The target is the small ribosomal subunit protein uS10 from Candidatus Tremblaya phenacola.

Target sequence: MNIGVGMLPSMIRIKVKSFNRNLICRFIKQVVNMVVKTGSHLNGPIPLPRKVQKITVLRSPHIDKKARDQLEIRTHKRLLLITHPTINTVELLMRMDIPAELHISVNL

Starting sequence of the binder, a 66-residue minibinder: EFSYHSSNSLGAQLFRAFAREMRETLRRIMRDPDLSPEEVEARAAEVLELYRRFKRVYERVRRRQQ

Folding the sequences together gives this model.
Amino acid sequence: MNIGVGMLPSMIRIKVKSFNRNLICRFIKQVVNMVVKTGSHLNGPIPLPRKVQKITVLRSPHIDKKARDQLEIRTHKRLLLITHPTINTVELLMRMDIPAELHISVNL
Amino acid sequence: EFSYHSSNSLGAQLFRAFAREMRETLRRIMRDPDLSPEEVEARAAEVLELYRRFKRVYERVRRRQQ
Repeated sequence: MNIGVGMLPSMIRIKVKSFNRNLICRFIKQVVNMVVKTGSHLNGPIPLPRKVQKITVLRSPHIDKKARDQLEIRTHKRLLLITHPTINTVELLMRMDIPAELHISVNL
Repeated sequence: EFSYHSSNSLGAQLFRAFAREMRETLRRIMRDPDLSPEEVEARAAEVLELYRRFKRVYERVRRRQQ
């Protein structure tokens, strides 16, 4: 039973980022399933620009620019928009187990 | 490096966001000059009941993480 507040936000914005793309995809699948089961509407997933950090490592103790290696660290980002969330959607989302490797930011 | 998992959880962030929205709703109800005291009480009771429902869910999740 909806308690009839009528003041539930019209949108929930969930930003998720991680170094591990597979964990993000699994999380998104779980959220999609919850939204469908509870009758809310989902916009997304919306890929956001990933963050790439480059690290230069010398292969040799001697200073030789030709012997340098570059490593990349990629942070994958997604945005999920849940519109007209129901109370049941909110309760299921609150109960989700989130791996520590995912960083989640929620805005209304 | 250790992060505080309960503060990063979806449940914790969602509960805090909804608590903020419910406080704003209560302020709006109490400031509305067109509402009678009885209407203010009824609407405030509905908001508080929703808050208690989400708080109970959040507290159960937090206990499992302890």

Every structure and every change in binding described here was computed, not measured.

The first mutant carried a single substitution in the second helix of the binder, Leu50 to Ile. It was predicted to leave binding about where it stood, so the starting sequence remained the working design. In that design, the binder's Leu50 rested against the target's Ile3. The isoleucine kept this contact and also reached the target's Met7 and Ile87. Leucine and isoleucine are equally greasy and nearly equal in size, differing mainly in where the side chain branches, which probably explains why the exchange mattered so little.

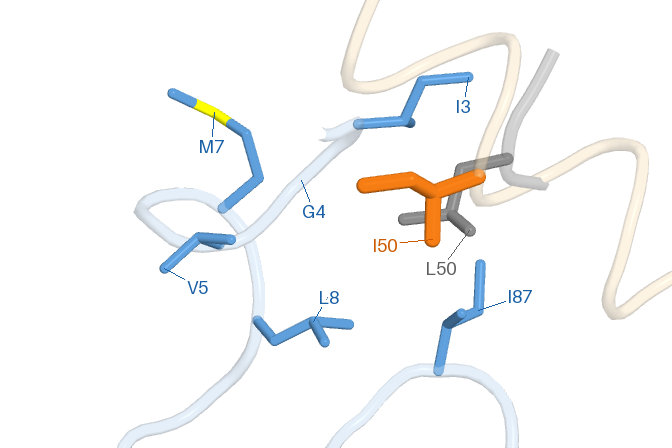
Close-up of Leu50 to Ile in the binder, with the old side chain in gray, the new one in orange and the target's residues, including Ile3, Met7 and Ile87, in blue. The close-ups each come from a single predicted structure, whose polar contacts are dashed; the text goes by what most predictions agree on, which may be fewer bonds.

The next mutant changed the charge on the same helix, with the substitution Arg53 to Tyr. Computed binding neither rose nor fell appreciably, and Arg53 was kept. The arginine had lain along the target's Ile87 and formed a salt bridge with the target's Glu91. The tyrosine still covered Ile87, and it met Glu91 through a hydrogen bond instead. A neutral hydrogen bond had thus replaced a pairing of opposite charges, while the apolar contact survived. Both side chains combine a sizeable apolar portion with a polar end, and this likely let either one serve beside an isoleucine and a glutamate.

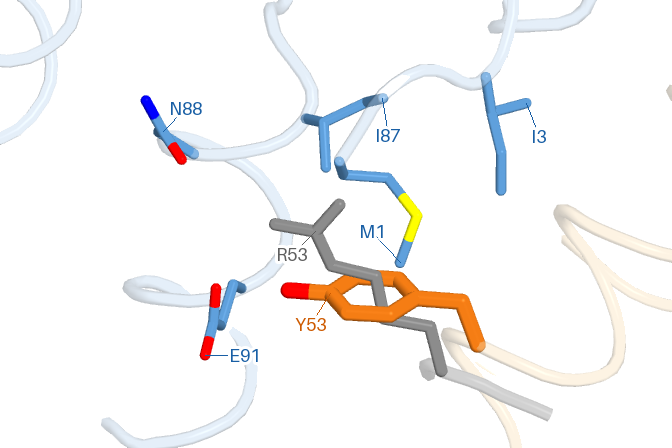
Close-up of Arg53 to Tyr in the binder, with the target's Ile87, Asn88 and Glu91 among the residues drawn.

Attention then moved to the first helix, near its beginning, with Leu10 to Gln. This substitution was predicted to impair binding, and the working design stayed as it was. Leu10 had been in contact with three apolar residues of the target, Leu93, Met96 and Ile98. For the glutamine mutant, the prediction did not settle on a trustworthy placement of the binder, so its new contacts cannot be read. The likely reason for the loss is polarity: glutamine is about as long as leucine, but its amide gains nothing from greasy neighbors and must give up water to sit among them.

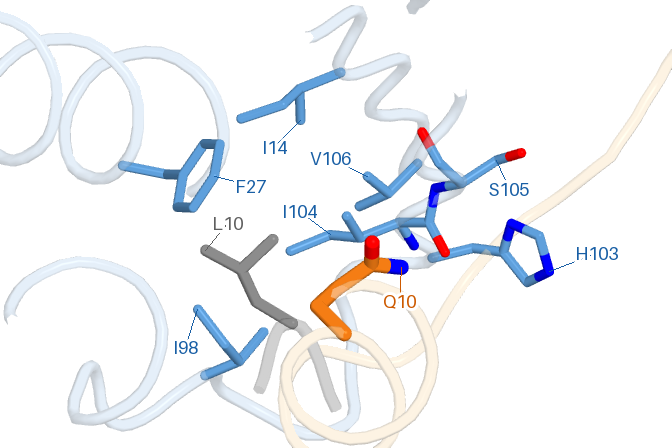
Close-up of Leu10 to Gln in the binder, laid onto the earlier design's pose, with the target's Ile98, Ile104 and Val106 among the residues drawn.

One turn further along the same helix, a mutant replaced Leu14 with Ala. The modelled interaction became weaker, and Leu14 was retained. In the working design this leucine touched four residues of the target: Ile12, Leu93, Met94 and Val106. Alanine is just as apolar, so polarity cannot be blamed here. It is much smaller, however, and a single methyl group probably could not fill the space among those four side chains. The computed complex was again too uncertain to show what the alanine did touch.

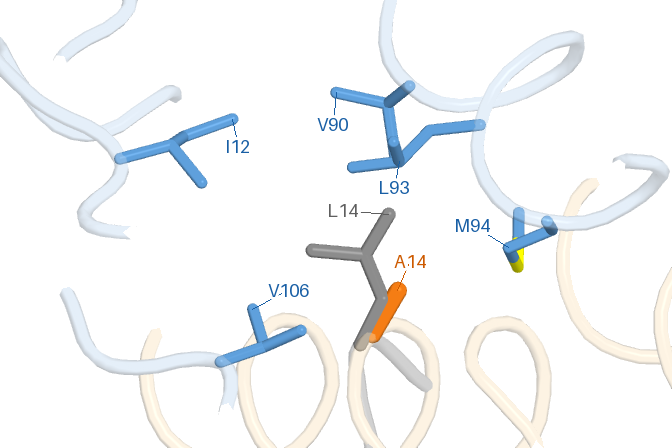
Close-up of Leu14 to Ala in the binder, with the target's Ile12, Val90, Leu93, Met94 and Val106.

The same alanine came back in a triple mutant, which joined Leu14 to Ala with Glu46 to Leu and Val47 to Arg in the second helix. This combination, too, was predicted to weaken binding, and none of it was carried forward. Neither Glu46 nor Val47 had held a steady contact with the target, whereas Leu14 sat in the four-residue apolar cluster just described. Since the alanine had already been harmful by itself, it probably accounted for at least part of the loss. What the other two substitutions contributed cannot be separated out, and no dependable arrangement of the mutant was available to help.

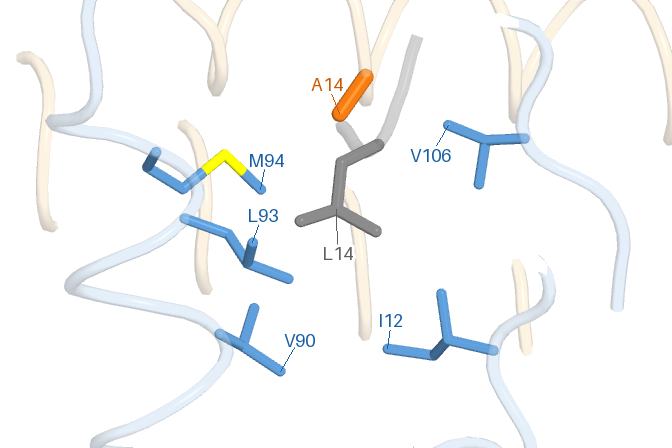
Close-up of Leu14 to Ala in the binder, from the triple mutant, with the target's Ile12, Val90, Leu93, Met94 and Val106.

Another triple mutant combined Leu10 to Ile in the first helix with Glu49 to Tyr and Phe54 to Asn in the second. It was expected to reduce affinity, and the working design was again unchanged. Before the substitutions, the binder's Leu10 lay against the target's Leu93, Met96 and Ile98, Glu49 rested on Ile3, and Phe54 covered Val90. No reliable placement emerged for the mutant. The most suspect exchange is Phe54 to Asn, which put a small polar amide where a large aromatic ring had met a valine, but with three changes made together this remains a guess.

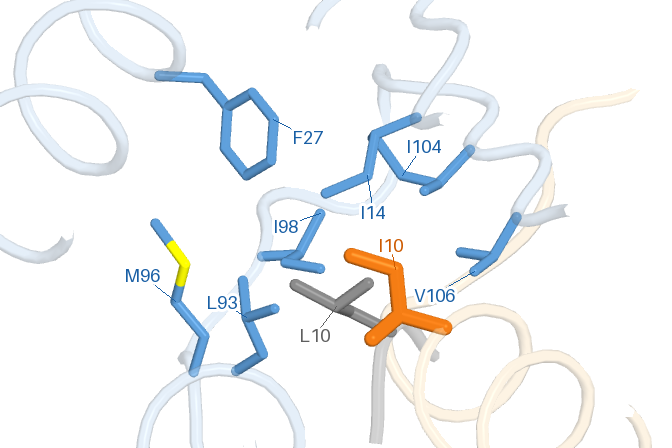
Close-up of Leu10 to Ile in the binder, from the triple mutant, with the target's Leu93, Met96, Ile98 and Ile104 among the residues drawn.

A single substitution followed in the first helix, Glu21 to Gln. It was predicted to improve binding, and Gln21 became part of the working design. The glutamate had only leaned on the target's Leu108. The glutamine, nearly identical in shape but uncharged, made a hydrogen bond through its side chain to the backbone of the target's Met7 and rested against the target's Pro9. Removing a negative charge from a spot lined by apolar residues and backbone, where no positive partner was recorded, is a plausible source of the gain.

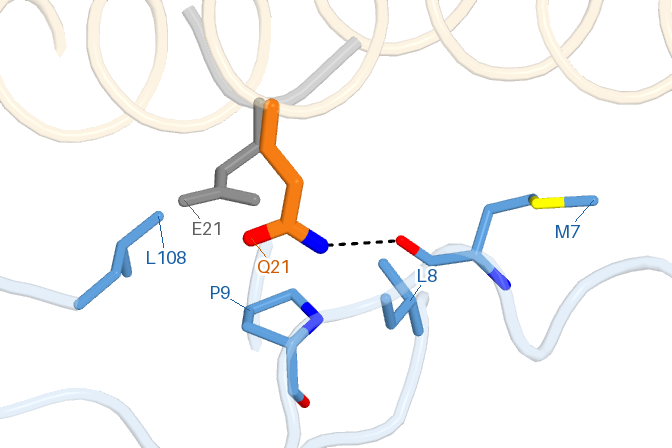
Close-up of Glu21 to Gln in the binder, with the target's Met7, Leu8, Pro9 and Leu108.

With Gln21 in place, the next mutant altered the loop ahead of the first helix, Ser7 to Ala. Computed binding was essentially unaffected, and Ser7 stayed. Neither the serine nor the alanine had a steady contact with the target. The exchange removed one hydroxyl group from a residue that was not taking part in the interface, so a flat result is what one would expect.

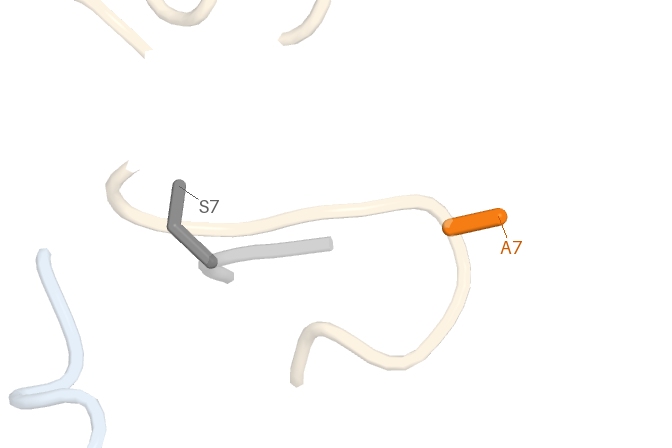
Close-up of Ser7 to Ala in the binder, with the old binder laid onto the new pose and no target residue close enough to be drawn.

Position 50 was then revisited with a polar residue, Leu50 to Asn. The mutant was predicted to bind about as well as the working design, which therefore kept its leucine. In the current model Leu50 touched the target's Met7, Leu8 and Ile87. The asparagine touched Gly6 and Met7 instead, and its side chain formed a hydrogen bond to the backbone of Gly6. The binder also shifted on the target. Its Arg53 reached Met7, its Arg60 formed a salt bridge with Glu91 and its Val61 met Met94, while Leu10 lost Ile104, Leu14 lost Leu93 and Phe18 lost Val90. The new polar contacts may have offset the lost apolar ones.

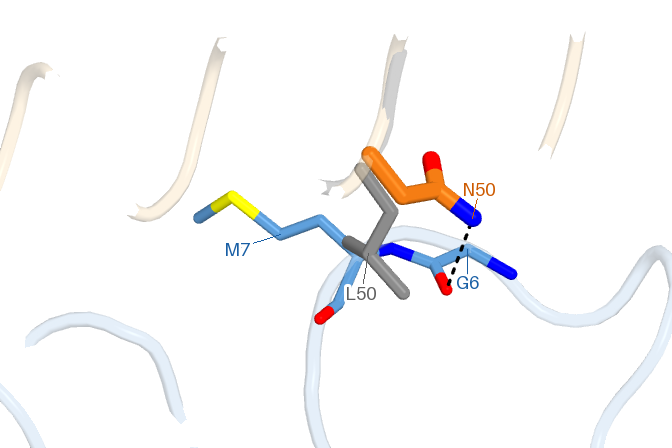
Close-up of Leu50 to Asn in the binder, with the old binder laid onto the new pose and the target's Gly6 and Met7.

Next came a substitution in the middle of the second helix, Phe54 to Leu. The modelled interaction was neither stronger nor weaker to any clear degree, and Phe54 was kept. The phenylalanine now reached five residues of the target, namely Leu8, Ile87, Val90, Glu91 and Met94, whereas the leucine held on to Ile87 alone. So many lost contacts might have been expected to cost more, and the contact list does not show what made up for them. Leucine did at least preserve the apolar character of the position.

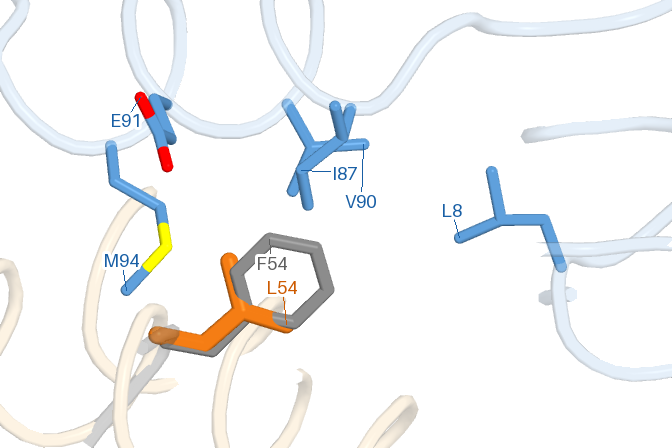
Close-up of Phe54 to Leu in the binder, with the target's Leu8, Ile87, Val90, Glu91 and Met94.

A triple mutant then changed both helices at once: Leu14 to Ser and Phe18 to Ile in the first, Arg53 to Val in the second. Predicted binding dropped sharply, and all three original residues remained. Leu14 had touched the target's Ile12, Leu93, Met94 and Val106; Phe18 had touched Pro9, Ile12 and Val90; and Arg53 had lain against Ile87 and Glu91 while holding its salt bridge to that glutamate. Serine is both small and polar, a poor match for the apolar cluster around position 14, and valine cannot pair with a glutamate. Either change could have done harm, but the mutant does not reveal how the damage was divided, and its placement on the target was unreliable.

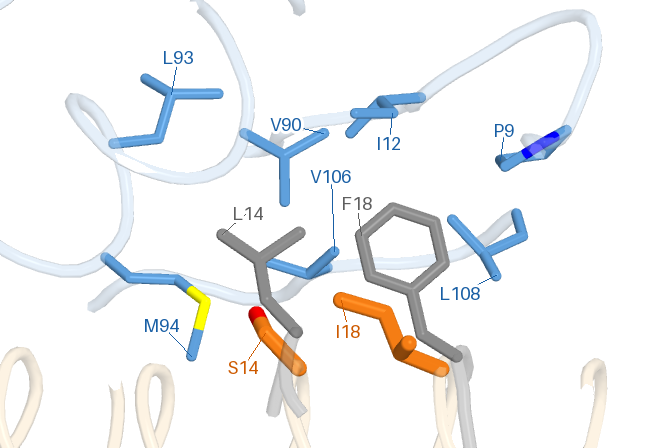
Close-up of Phe18 to Ile and Leu14 to Ser in the binder, laid onto the earlier design's pose, with the target's Pro9, Ile12, Val90, Leu93 and Met94 among the residues drawn.

Position 54 was tested again, this time with Phe54 to His. The substitution was predicted to impair binding severely, and it was not adopted. Histidine keeps a flat aromatic ring, but the ring is smaller and carries polar nitrogens. The phenylalanine it replaced was in contact with Leu8, Ile87, Val90, Glu91 and Met94 of the target, a mostly apolar group. Leucine, which is not aromatic, had been tolerated here, so the trouble with histidine was probably its polarity. The model gave no dependable view of the histidine's own contacts.

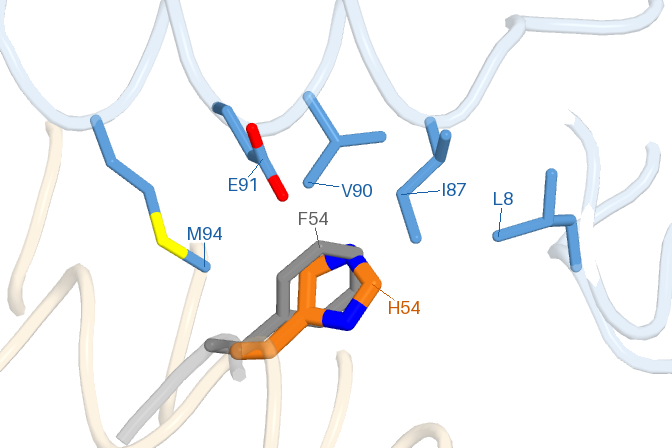
Close-up of Phe54 to His in the binder, with the target's Leu8, Ile87, Val90, Glu91 and Met94.

The start of the first helix was revisited with Leu10 to Arg. Affinity was expected to fall by a wide margin, and Leu10 was left in place. By this stage the leucine touched the target's Leu93, Ile98 and Ile104, all of them apolar. Arginine is longer and carries a full positive charge, which is costly to bury among such residues. That probably explains the large loss, in line with the poor showing of uncharged but polar glutamine at the same position. No firm arrangement was predicted for the arginine mutant.

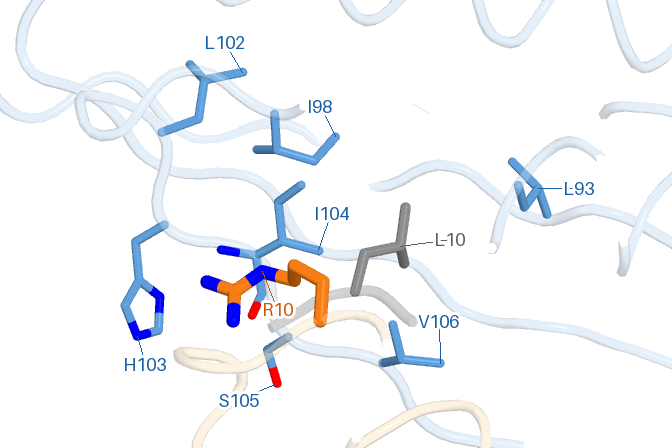
Close-up of Leu10 to Arg in the binder, laid onto the earlier design's pose, with the target's Leu93, Ile98 and Ile104 among the residues drawn.

The following mutant exchanged one large apolar side chain for another in the first helix, Phe18 to Met. Here computed binding went up, and Met18 joined Gln21 in the working design. The phenylalanine had touched the target's Pro9, Ile12 and Val90, while the methionine was recorded against Pro9 only. The contacts therefore do not explain the improvement. What can be said is that methionine is apolar, like phenylalanine, so the position kept its greasy character.

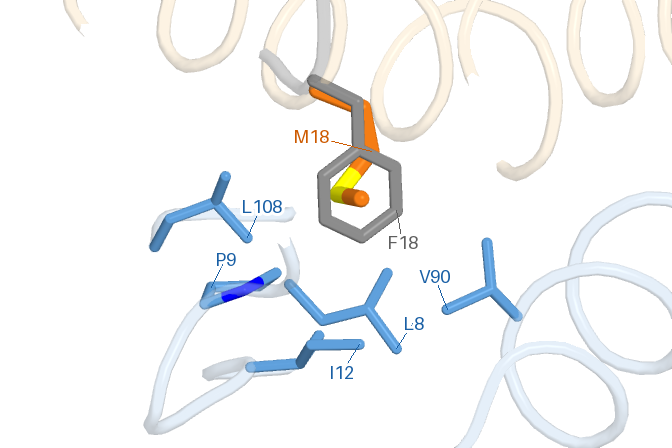
Close-up of Phe18 to Met in the binder, with the target's Leu8, Pro9, Ile12, Val90 and Leu108.

A further mutant placed the longer relative of asparagine at position 50, Leu50 to Gln. It was predicted to weaken binding greatly, and Leu50 was retained. The leucine had been in contact with the target's Met7, Leu8 and Ile87, of which the glutamine kept only Met7. Elsewhere, the binder's Met18 gained a contact with the target's Val90. Unlike the asparagine, the glutamine had no recorded hydrogen bond to the target, so its polar group probably took the place of apolar contact without repaying the cost.

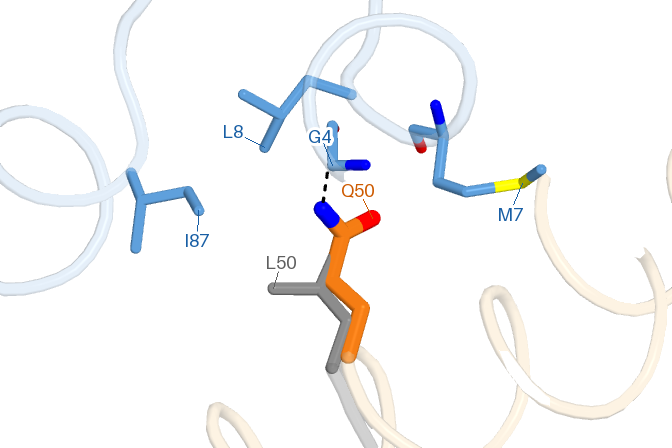
Close-up of Leu50 to Gln in the binder, with the target's Gly4, Met7, Leu8 and Ile87.

Three substitutions then arrived together: Ser7 to Gly in the loop, and Gly11 to Ala and Gln21 to Tyr in the first helix. The mutant was predicted to strengthen binding, and all three were carried forward. Ser7 had made only marginal contact with the target's Ile98, and the glycine made none. Position 11 went from grazing the target's Met94 to resting firmly against it. At position 21, the glutamine had touched Pro9 and Leu108; the tyrosine touched both, added Met7 and Leu8, and made a side-chain hydrogen bond to the backbone of Leu8. The binder's Met18 also gained Ile12 and Val90, while its Phe15 and Tyr58 each lost Met94. The tyrosine's large ring and hydroxyl group brought the most new contacts, which makes it a likely contributor, but the three effects were never separated.

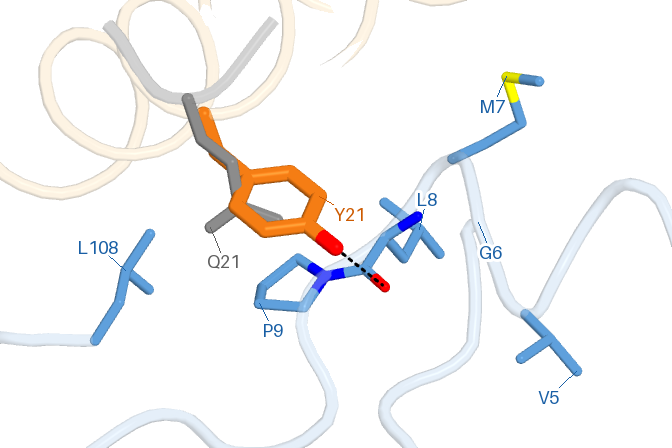
Close-up of Gln21 to Tyr in the binder, with the target's Met7, Leu8, Pro9 and Leu108 among the residues drawn.

The next mutant returned to the loop at the front of the binder, with Tyr4 to Phe. It was predicted to make no real difference, and Tyr4 stayed. The tyrosine had no steady contact with the target, and the phenylalanine merely brushed Ala100 and Glu101. The binder's Arg64 also came near the target's Arg95, a pairing of like charges that offers no benefit. Losing a hydroxyl group that was not in use probably cost nothing.

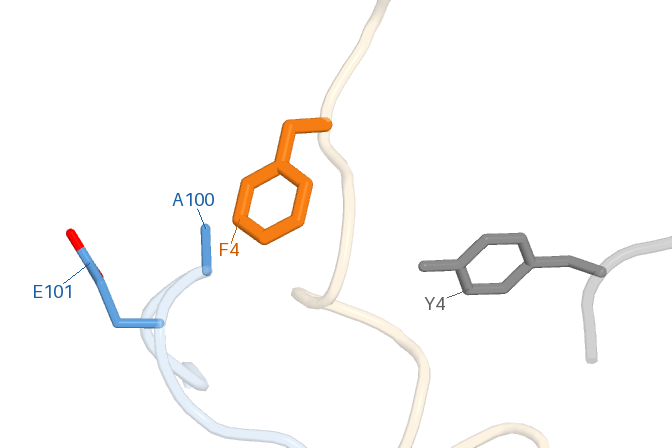
Close-up of Tyr4 to Phe in the binder, with the old binder laid onto the new pose and the target's Ala100 and Glu101.

In the second helix, a mutant then carried Val57 to Thr. Computed binding held steady, and the valine remained. Val57 had rested against the target's Glu91, Met94 and Arg95. The threonine, almost the same shape, kept all three contacts and added a hydrogen bond to Glu91, while the binder's Phe15 regained Met94. The extra hydrogen bond brought no predicted gain, perhaps because the threonine's hydroxyl group had to give up water to form it.

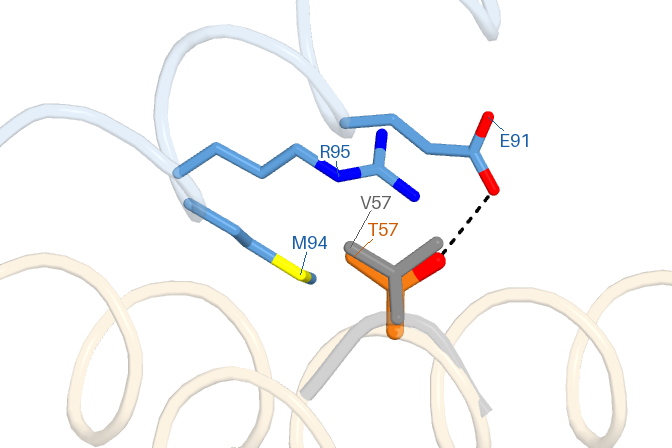
Close-up of Val57 to Thr in the binder, with the target's Glu91, Met94 and Arg95.

Leu50 to Ile, the substitution that began the series, was then repeated in the much-altered working design. Once more binding was predicted to stay about the same, and Leu50 was kept. The leucine had touched the target's Leu8 and Ile87; the isoleucine touched Met7 and Ile87, and the binder's Glu46 lost its contact with Ile3. One apolar neighbor was traded for another, which fits the small effect seen the first time.

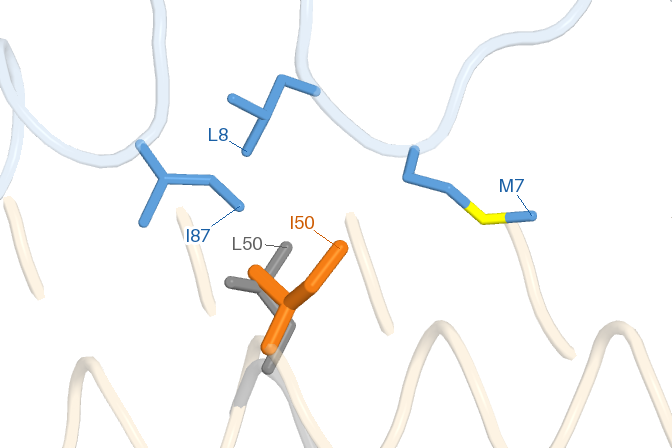
Close-up of Leu50 to Ile in the binder, in the later working design, with the target's Met7, Leu8 and Ile87.

The best design overall was therefore the one carrying Gly7, Ala11, Met18 and Tyr21. It was predicted to bind far better than the starting sequence, with a confidently modelled interface.

Final sequence of the binder: EFSYHSGNSLAAQLFRAMARYMRETLRRIMRDPDLSPEEVEARAAEVLELYRRFKRVYERVRRRQQ

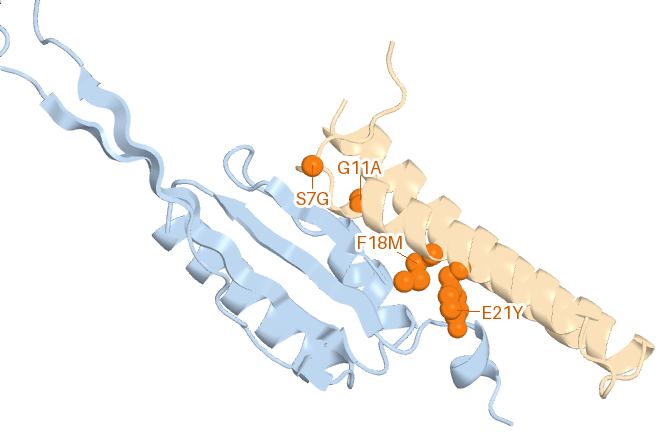
The whole final complex, with the target in pale blue, the binder in pale orange and the side chains that differ from the start shown as orange spheres.

Taken together, the predictions favor a binder that presents a largely apolar face to this part of uS10, with polar groups only where the target offers them a partner. In the first helix, positions 10 and 14 carry much of the interface. Position 10 calls for a leucine against the target's Leu93, Ile98 and Ile104; glutamine and arginine both did badly there, and isoleucine was seen only within a losing combination. Position 14 needs a side chain with the bulk of leucine among Ile12, Val90, Leu93 and Met94, since alanine was too small. Position 18 favors methionine over phenylalanine, for reasons the contacts leave open. Position 21 is better neutral than negatively charged, and tyrosine looks promising there beside Met7, Leu8, Pro9 and Leu108, although it was tested only together with Gly7 and Ala11.

In the second helix, position 54 should stay apolar: phenylalanine and leucine were predicted to serve about equally well, and histidine was strongly disfavored. Position 50 accepts leucine or isoleucine. Asparagine also passed in an earlier version of the design, where it found a hydrogen bond, but glutamine did not. Position 53 should offer the target's Glu91 a partner, either the charge of arginine or the hydrogen bond of tyrosine. Position 57 tolerates valine or threonine. The things to avoid are charged or unpaired polar groups among the target's apolar residues, and side chains too small to fill the space around Leu93 and Met94. Changes in the front loop, at positions 4 and 7, can be expected to matter little on their own.